A histidine set in a helix, close to a patch of leucine, isoleucine and phenylalanine side chains, marked the site on the target, an HPt domain-containing protein from Flavobacteriaceae. The binder was a 115-residue nanobody. All structures and outcomes were computed rather than measured, with each change judged by how a predictive model rated the interface.

Target sequence: MEKPNLNYINNLSGNDDAFRGKIINTLKKELPKEVKEYYDQIEKGYFTEAAQIIHKIKHKIGIMGMEKSYYLTEEFERNLKNQSADSNAELKVEFNKILSTMQDFVDSL

Starting nanobody: QLQLVESGGGLVQAGGSMRLSCAASRNIDLLYMGWHRQAPGKQRELVAKIVLDLTYYADSVKGRFTISRDNTKNTVYLQMNSLKVEDTAVYYCAAFEPPAKRSYWGQGTQVTVSS

In silico complex, binder last:
């Protein structure tokens, strides 16, 4: 399982602890809401709307250094925009694992 | 591949204002965008950046400069107010793509502040 990390956030923040804290607080505030909204949209079959939320989550995947997860998420996002939900069963399972891993990491910060 | 093209530089009197633009060749909404500058004989330095819609400013420009972006136009802006002679530099637009650790730089635009 690909693990999230703070390497990009630390590089972006340098010695500015206040800015680093703002980035981390943004993750803590936004990620739970986005994950909840994603599950709601998927449950309702609103694939275009789910793809929009996935796009926002993908940005956070990138800042947490999860490169493999980022490109998997990009494929999943693209497939949902094209309404190809049935061909996405494996990607959906993997994306759920990514979300759980991200939430655990962000909660531990 | 990403191309960044700066515009809007030129000559301005101290106390004046100027707006720089950076046009990107593709979508920028997942990129970290920023402005750097290099004065003659000095190292390139960060001026401002946007990360997750959070803005950061170097102390030397805080309160005078504003970074913003328009994702629908793939463009980043630097509004520079209350310009000082020490703001004279070549200003570079930069983008960083975090998962791949790629960085992209424009060719720069000259800003000259006269007293």
């Amino acid at each position: 399982m690909e693990k999230p990390n703070l390497n990009y956030i630390n590089n972006l923040s340098g010695n500015d602890d206040a800015f680093r804290g703002k980035i981390i607080n943004t993750l803590k505030k936004e990620l739970p809401k986005e994950v909840k909204e994603y599950y709601d949209q998927i449950e309702k079959g609103y694939f275009t709307e789910a793809a929009q939320i996935i796009h926002k989550i993908k940005h956070k995947i990138g800042i947490m250094g999860m490169e493999k997860s980022y490109y998997l998420t990009e494929e999943f996002e693209r497939n949902l925009k094209n309404q190809s939900a049935d061909s996405n069963a494996e990607l959906k399972v993997e994306f759920n694992k990514i979300l759980s891993t991200m939430q655990d990491f962000v909660d531990s910060l | 591949q990403l191309q960044l093209v700066e515009s809007g530089g030129g000559l301005v009197q101290a106390g004046g204002s100027m707006r720089l633009s950076c046009a990107a060749s593709r979508n920028i909404d997942l990129l970290y965008m920023g402005w750097h500058r290099q004065a003659p004989g000095k190292q390139r330095e960060l001026v401002a950046k946007i990360v997750l819609d959070l803005t950061y400013y170097a102390d030397s420009v805080k309160g005078r400069f504003t970074i913003s972006r328009d994702n629908t136009k793939n463009t980043v802006y630097l509004q520079m107010n209350s310009l000082k002679v020490e703001d004279t530099a070549v200003y570079y637009c930069a983008a960083f793509e975090p998962p791949a650790k790629r960085s992209y730089w424009g060719q720069g635009t000259q800003v000259t502040v006269s007293s």

Numbering ran sequentially along each chain, not by an antibody scheme. The histidine, target His59, initially touched Leu30 and Tyr32 of the nanobody's first binding loop, CDR1, and Leu52 of CDR2. Other CDR2 residues surrounded target Phe19, while CDR3 stretched from target Tyr8 to Tyr70. Each mutant was made from the running best, initially the starting design, and compared with it.

## Mutant 1: position 101

Changing Lys101 to Ile in CDR3 left predicted binding about the same, and the replacement was not kept. Lysine had no steady partner, whereas isoleucine rested against target Tyr8. Binder Tyr32 and Ala100 also gained hydrogen bonds, so added contacts alone did not ensure a benefit.

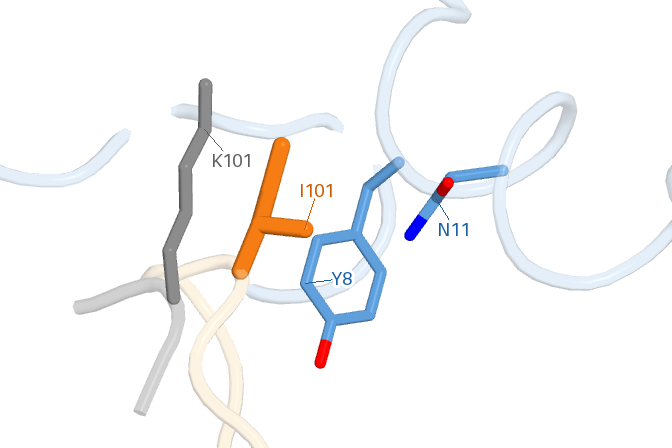
Lys101 to Ile beside target Tyr8 and Asn11, with the old side chain gray, the new one orange and target residues blue. Each close-up shows one of several predicted models, with close polar atoms joined by dashes; the description keeps to bonds found in a majority of the models.

## Mutant 2: positions 51 and 101

Val51 to Leu in CDR2, together with Lys101 to Trp, lowered predicted affinity. Position 51 moved from target Leu12 and Phe19 to Ile23 and Ile63, while tryptophan covered target Tyr8, Asn11 and Leu12. The longer leucine may have displaced binder Tyr32, which lost target Ile63, but either replacement could have been responsible.

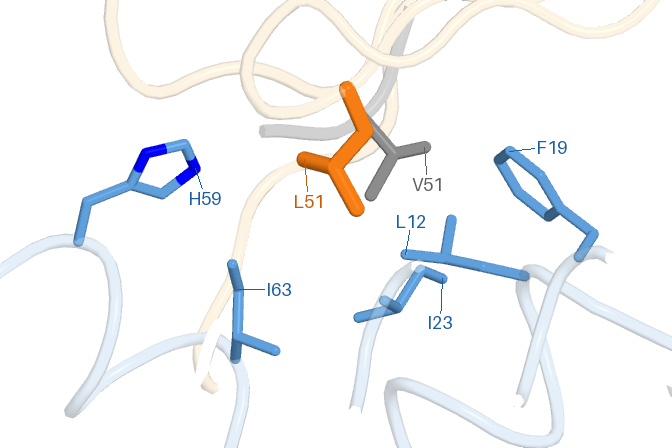
Val51 to Leu among target Leu12, Phe19, Ile23, His59 and Ile63.

## Mutant 3: positions 30 and 52

With Leu30 to Ala and Leu52 to Gln, predicted binding was greatly reduced. Leu30 had lain against target His55 and His59, and Leu52 against target His59 and Ile63. The mutant could not be placed reliably. Shortening one leucine and making the other polar probably removed useful hydrophobic surface, although their effects could not be separated.

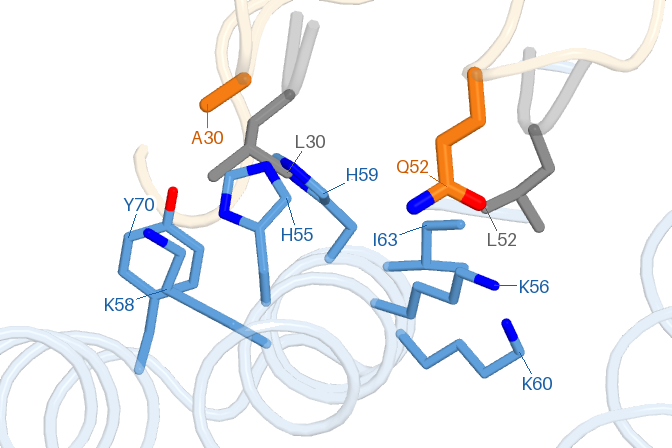
Leu30 to Ala and Leu52 to Gln, with target residues including His55, His59 and Ile63.

## Mutant 4: positions 51 and 98

Pairing Val51 to Tyr with Pro98 to His in CDR3 gave much lower predicted affinity. Valine had touched target Leu12 and Phe19, and proline target Tyr8 and Gly62. No dependable binding arrangement emerged. Both replacements put larger, more polar groups where compact ones had fitted, and either might have been disruptive.

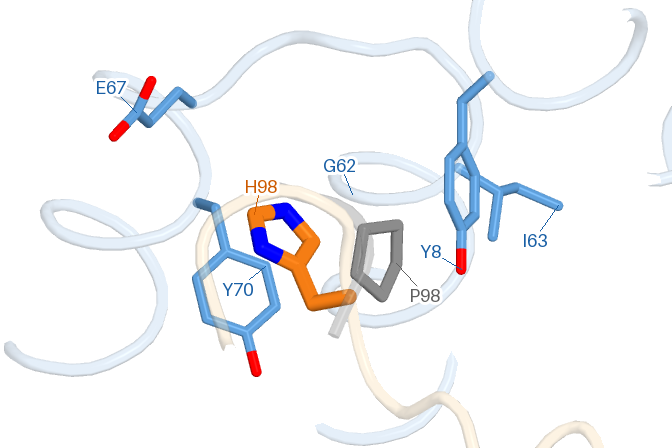
Pro98 to His near target Tyr8, Gly62, Ile63, Glu67 and Tyr70.

## Mutant 5: position 99

Pro99 to Thr reduced predicted binding. This CDR3 proline had sat against target Gly62, Glu67 and Tyr70. Threonine instead hydrogen-bonded to that glutamate, and the nanobody docked differently. The new bond apparently did not repay the loss of proline's packing or its restraint on the backbone.

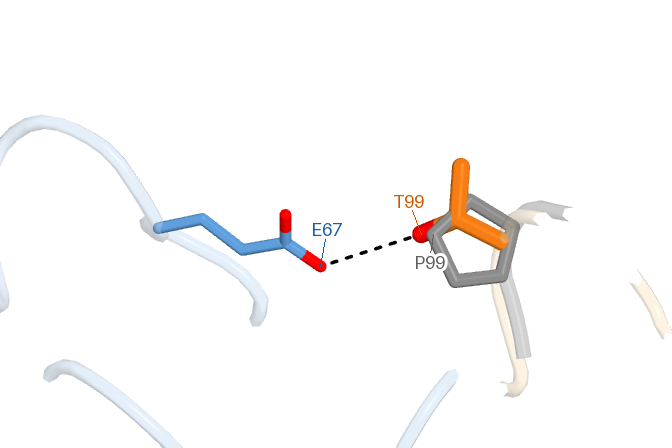
Pro99 to Thr beside target Glu67, with the old binder laid onto the new pose.

## Mutant 6: position 30

After the change of Leu30 to Tyr, predicted affinity was essentially unchanged. The ring retained target His55 and His59 and reached Lys56 as well. Losses elsewhere, including the hydrogen bond from binder Asp29 to target His55, may have offset this gain. The starting design remained the running best.

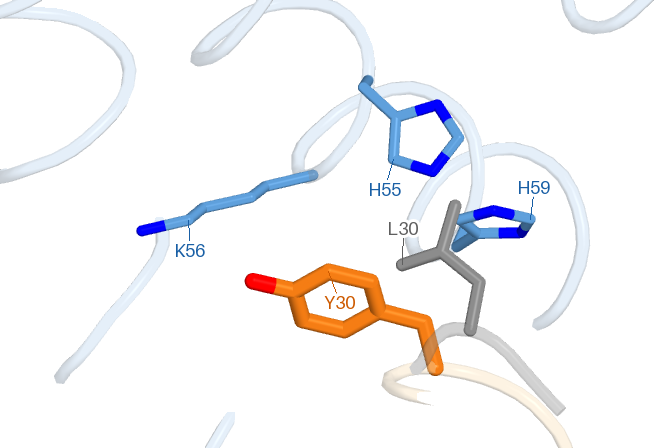
Leu30 to Tyr near target His55, Lys56 and His59, with the old binder superimposed on the new pose.

## Mutant 7: position 100

Ala100 to Lys in CDR3 improved predicted binding, and this mutant became the running best. Alanine had only grazed target Glu67 and Tyr71, and lysine made similarly faint contact with target Tyr8 and Tyr71. These contacts did not explain the gain. A positive charge near target Glu67 might have helped, though no salt bridge appeared in this model.

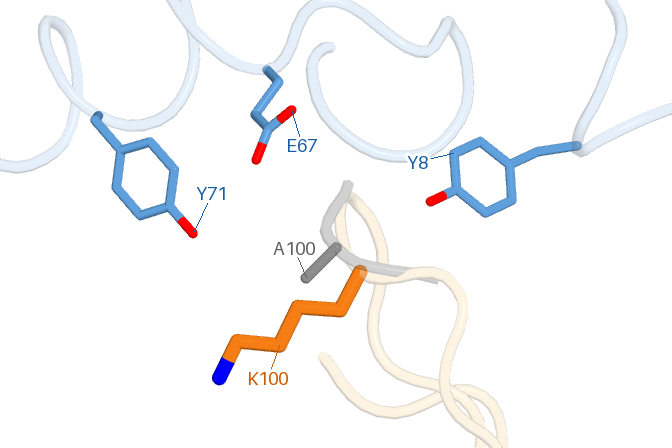
Ala100 to Lys with target Tyr8, Glu67 and Tyr71.

## Mutant 8: position 96

Phe96 to Leu in CDR3 made little difference to predicted affinity and was not retained. Phenylalanine had brushed target Tyr8, and leucine lightly touched both Tyr8 and Leu12. With the ring so loosely engaged, a smaller hydrophobic side chain seemed sufficient.

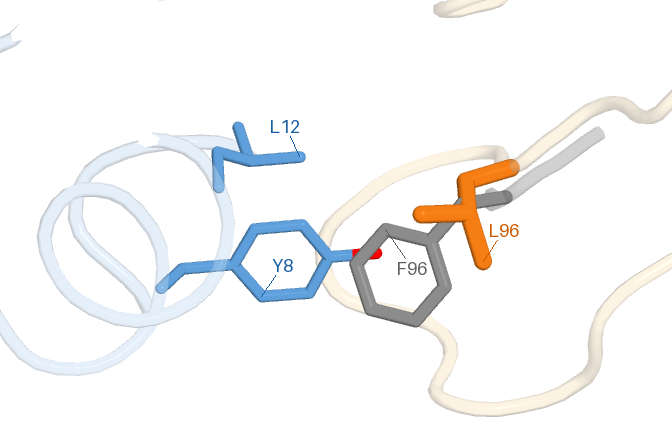
Phe96 to Leu beside target Tyr8 and Leu12.

## Mutant 9: position 56

Changing Tyr56 to Phe in CDR2 lowered predicted affinity. Both rings lay against target Asp16 and Phe19, so the contacts offered no clear cause. The hydroxyl that was removed may have suited the polar surroundings of the aspartate better than a bare ring did.

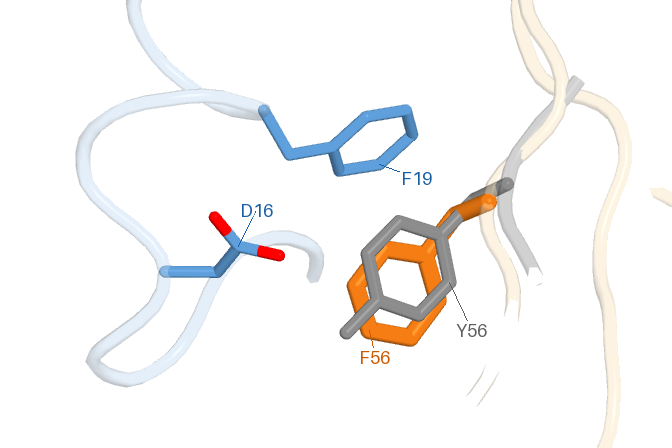
Tyr56 to Phe beside target Asp16 and Phe19.

## Mutant 10: position 32

With Tyr32 to Met, predicted binding held roughly level, and the running best stood. Tyrosine had spanned target Leu12, His59 and Ile63, of which methionine kept only Leu12. Its flexible hydrophobic chain may have been an adequate filler, helped by new contacts such as binder Leu52 against target Thr26.

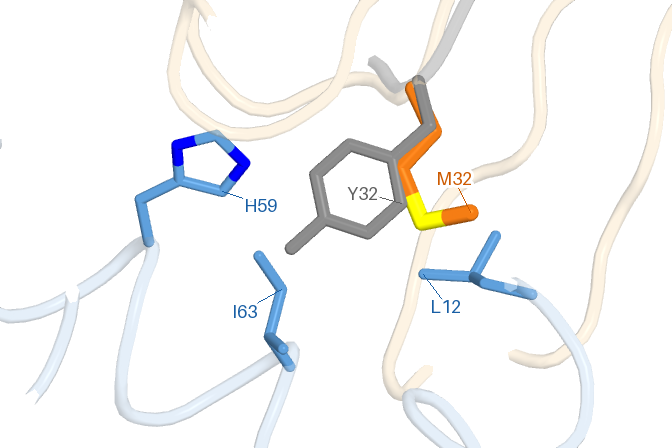
Tyr32 to Met among target Leu12, His59 and Ile63.

## Mutant 11: position 52

Leu52 to His sharply reduced predicted binding. Leucine had nestled among target Leu27, His59 and Ile63, and the mutant had no trustworthy placement. This single replacement suggested that the largely hydrophobic spot tolerated polar groups poorly, consistent with the earlier double mutant containing glutamine here.

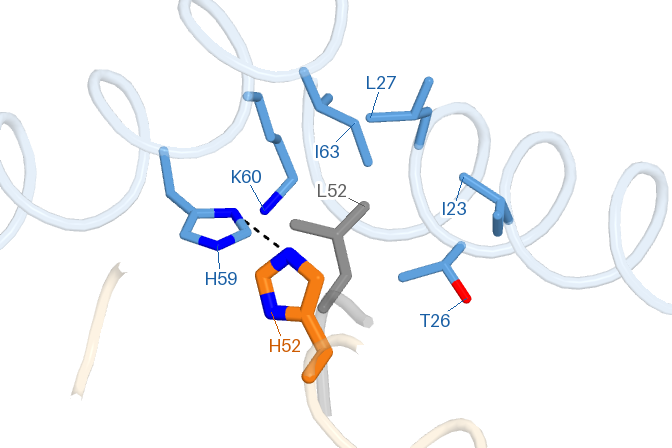
Leu52 to His amid target Ile23, Thr26, Leu27, His59, Lys60 and Ile63.

## Mutant 12: position 101

For Lys101 to Gly, predicted affinity was higher, and glycine joined Lys100 in the running best. Both old and new residues merely skimmed target Tyr8, but that tyrosine's hydrogen bond moved from the backbone of binder Pro99 to that of Pro98. Glycine permits backbone angles that other residues disfavor, so it may have let CDR3 settle in a way that isoleucine had not.

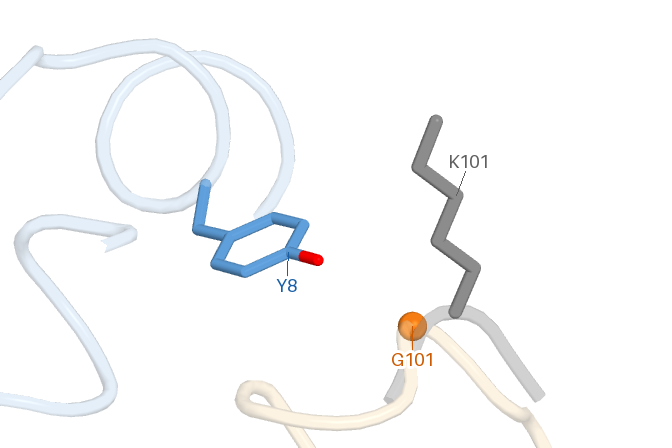
Lys101 to Gly next to target Tyr8.

## Mutant 13: position 30

Leu30 to Phe resulted in lower predicted affinity. The ring kept target His55 and His59 and added Lys58 and Tyr70. However, binder Tyr32 lost its packing and hydrogen bond with target His59, and binder Leu52 left target Leu27. The wider reach seemed to come at the expense of neighboring interactions.

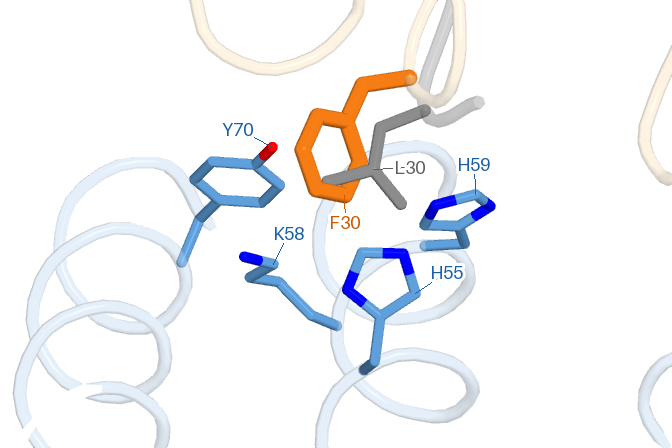
Leu30 to Phe with target His55, Lys58, His59 and Tyr70.

## Mutant 14: position 96

Phe96 to Leu, now made alongside Gly101, reduced predicted binding. In this background phenylalanine was properly seated against target Tyr8 and Leu12. Leucine touched both, but the hydrogen bonds from binder Pro98 to target Tyr8 and from binder Tyr32 to target His59 disappeared. The ring may have supported an arrangement that the mutant's new contacts could not match.

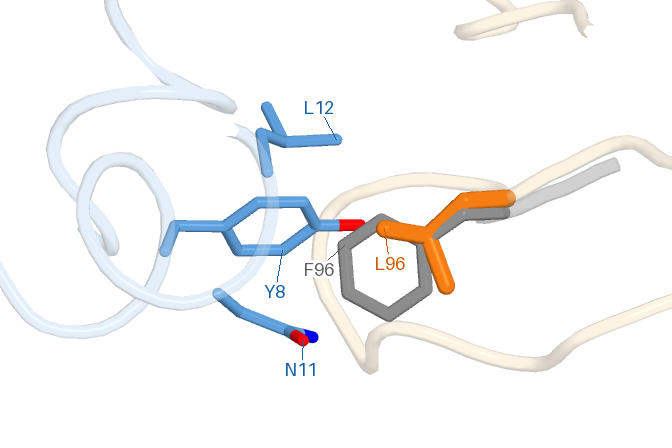
Phe96 to Leu near target Tyr8, Asn11 and Leu12.

## Mutant 15: positions 30 and 54

Combining Leu30 to Trp with Leu54 to Asn in CDR2 improved predicted binding, and both replacements were carried forward. Asparagine preserved leucine's contacts with target Phe19, Lys22 and Ile23 and added a hydrogen bond to Thr26, a polar partner at the rim of the hydrophobic patch.

Tryptophan gave up target His55 and His59 without finding a steady partner. Binder Asp29 and Leu31 engaged that His59 instead, the aspartate through a hydrogen bond, while binder Tyr32 lost its packing there. The gain could have come from the asparagine, the rearranged CDR1, or both.

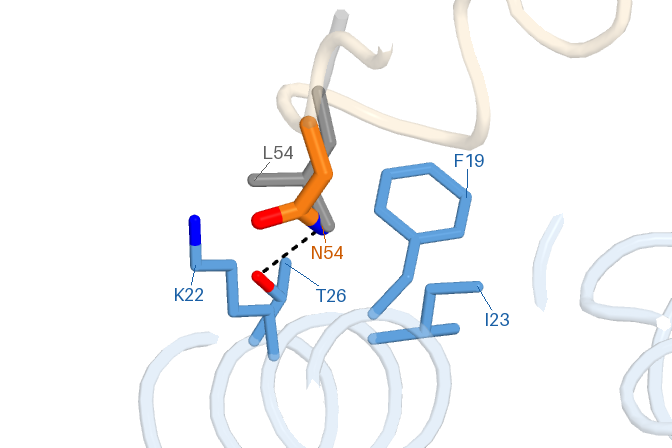
Leu54 to Asn with target Phe19, Lys22, Ile23 and Thr26.

## Mutant 16: position 96

On the new running best, Phe96 to Leu left predicted binding about unchanged and was not adopted. Phenylalanine had touched target Tyr8, Leu12 and Ile63, while leucine reached only Leu12. Binder Leu31 moved onto target Tyr8 and Gly62, perhaps compensating. The cost of this replacement evidently depended on the surrounding sequence.

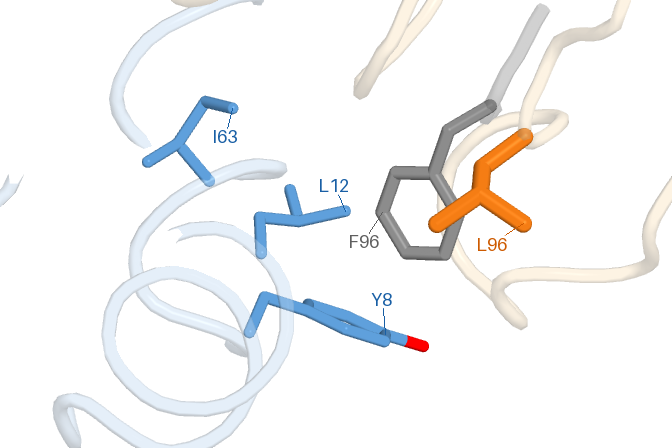
Phe96 to Leu among target Tyr8, Leu12 and Ile63.

## Mutant 17: position 98

With Pro98 to Gln, predicted affinity was far lower. Proline had fitted against target Tyr8, Gly62 and Ile63, but glutamine retained only Tyr8. A helical glycine leaves a shallow hollow, which probably suited the compact proline ring better than a longer polar side chain. The earlier double mutant with histidine here agreed with that reading.

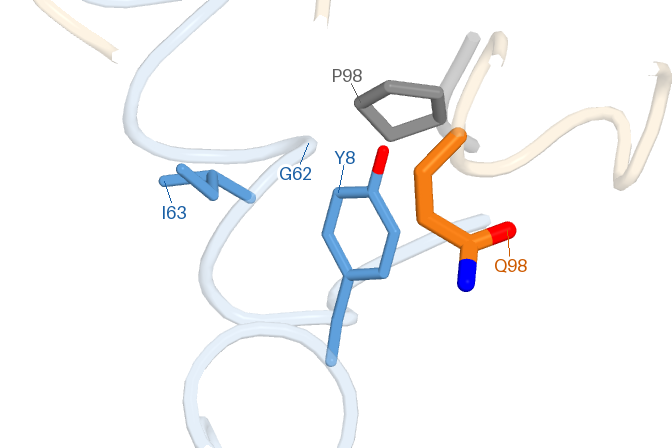
Pro98 to Gln beside target Tyr8, Gly62 and Ile63.

## Mutant 18: position 32

Tyr32 to Ala caused a large reduction in predicted binding. Tyrosine had hydrogen-bonded to the backbone of target His59 and leaned on Ile63. Alanine instead touched target Leu12 and bonded through its backbone to target Tyr8, while binder Asn54 lost target Phe19. Since methionine had been tolerated in an earlier background, lost bulk seemed a likelier cause than the missing hydroxyl alone.

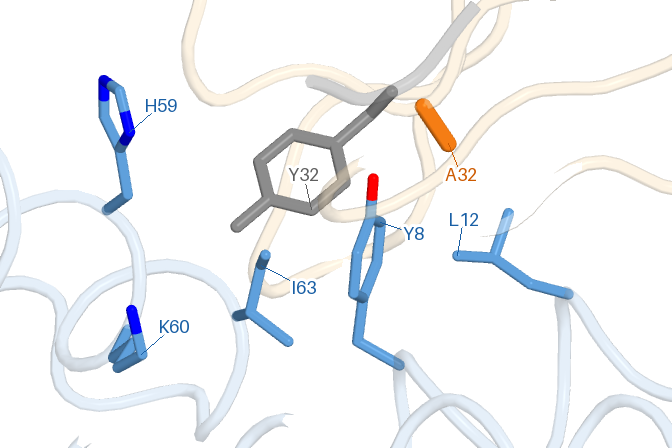
Tyr32 to Ala with target Tyr8, Leu12, His59, Lys60 and Ile63.

## Mutant 19: position 28

Changing Ile28 to Val in CDR1 made predicted affinity much lower. Neither residue touched the target consistently, yet neighboring binder Asp29 lost its hydrogen bond and packing with target His59, and binder Phe96 left target Ile63. Isoleucine may have braced the loop from behind, so that even a small deletion of bulk reached the interface.

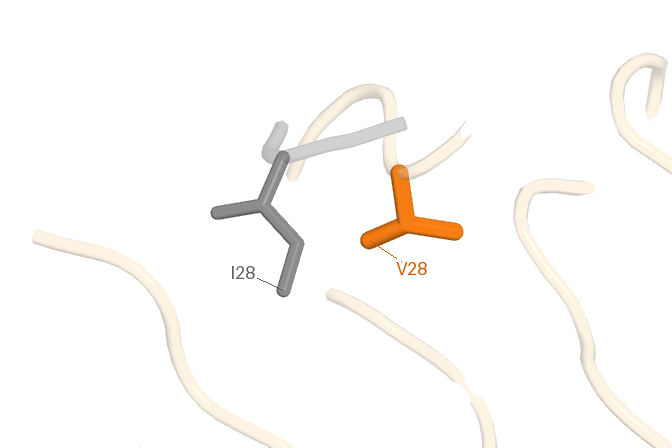
Ile28 to Val, with no target residue near enough to be drawn.

## What the target favored

The best design overall was mutant 15, carrying Leu30 to Trp, Leu54 to Asn, Ala100 to Lys and Lys101 to Gly. Its predicted affinity was much higher than that of the starting nanobody, and its interface was modelled with confidence.

Final nanobody: QLQLVESGGGLVQAGGSMRLSCAASRNIDWLYMGWHRQAPGKQRELVAKIVLDNTYYADSVKGRFTISRDNTKNTVYLQMNSLKVEDTAVYYCAAFEPPKGRSYWGQGTQVTVSS

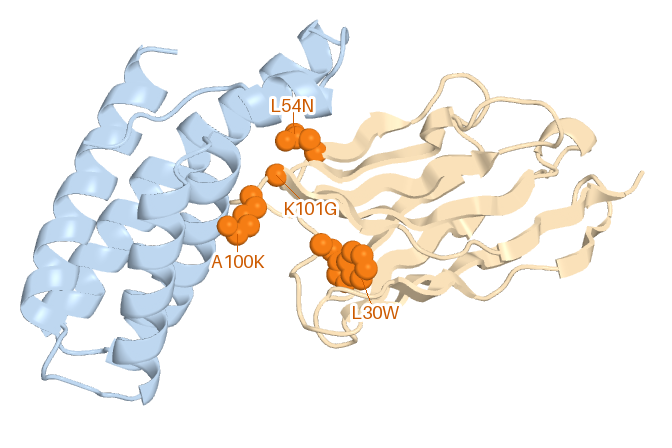
The final complex, with the target pale blue, the binder pale orange and side chains that differ from the start as orange spheres.

In CDR2, the predictions favored an aliphatic center with polar edges. Binder Val51 covered target Leu12, Phe19 and Ile23, and binder Leu52 met target Thr26 and Leu27. Around them, binder Lys49 hydrogen-bonded to the backbone of target Leu12, and tyrosine was preferred to phenylalanine at position 56. Binder Asn54 bonded to target Thr26, although its effect was never separated from that of Trp30.

In CDR1, they favored Asp29 bonding to target His55 and His59, isoleucine at position 28 and a substantial side chain at 32. In CDR3, they favored Pro98 over target Gly62, Pro99 against target Tyr70 and Tyr71, and phenylalanine as the safer choice at 96. Lysine suited position 100, where it formed a salt bridge with target Glu67 in the final model, and glycine suited 101, where its backbone bonded to target Tyr8.

The predictions argued against polar residues at binder position 52, replacing either CDR3 proline, shortening Ile28 or cutting Tyr32 down to alanine. They also gave no reward for adding hydrophobic contacts at positions 30 and 101, where the seating of the whole loop appeared to matter more than the reach of one side chain.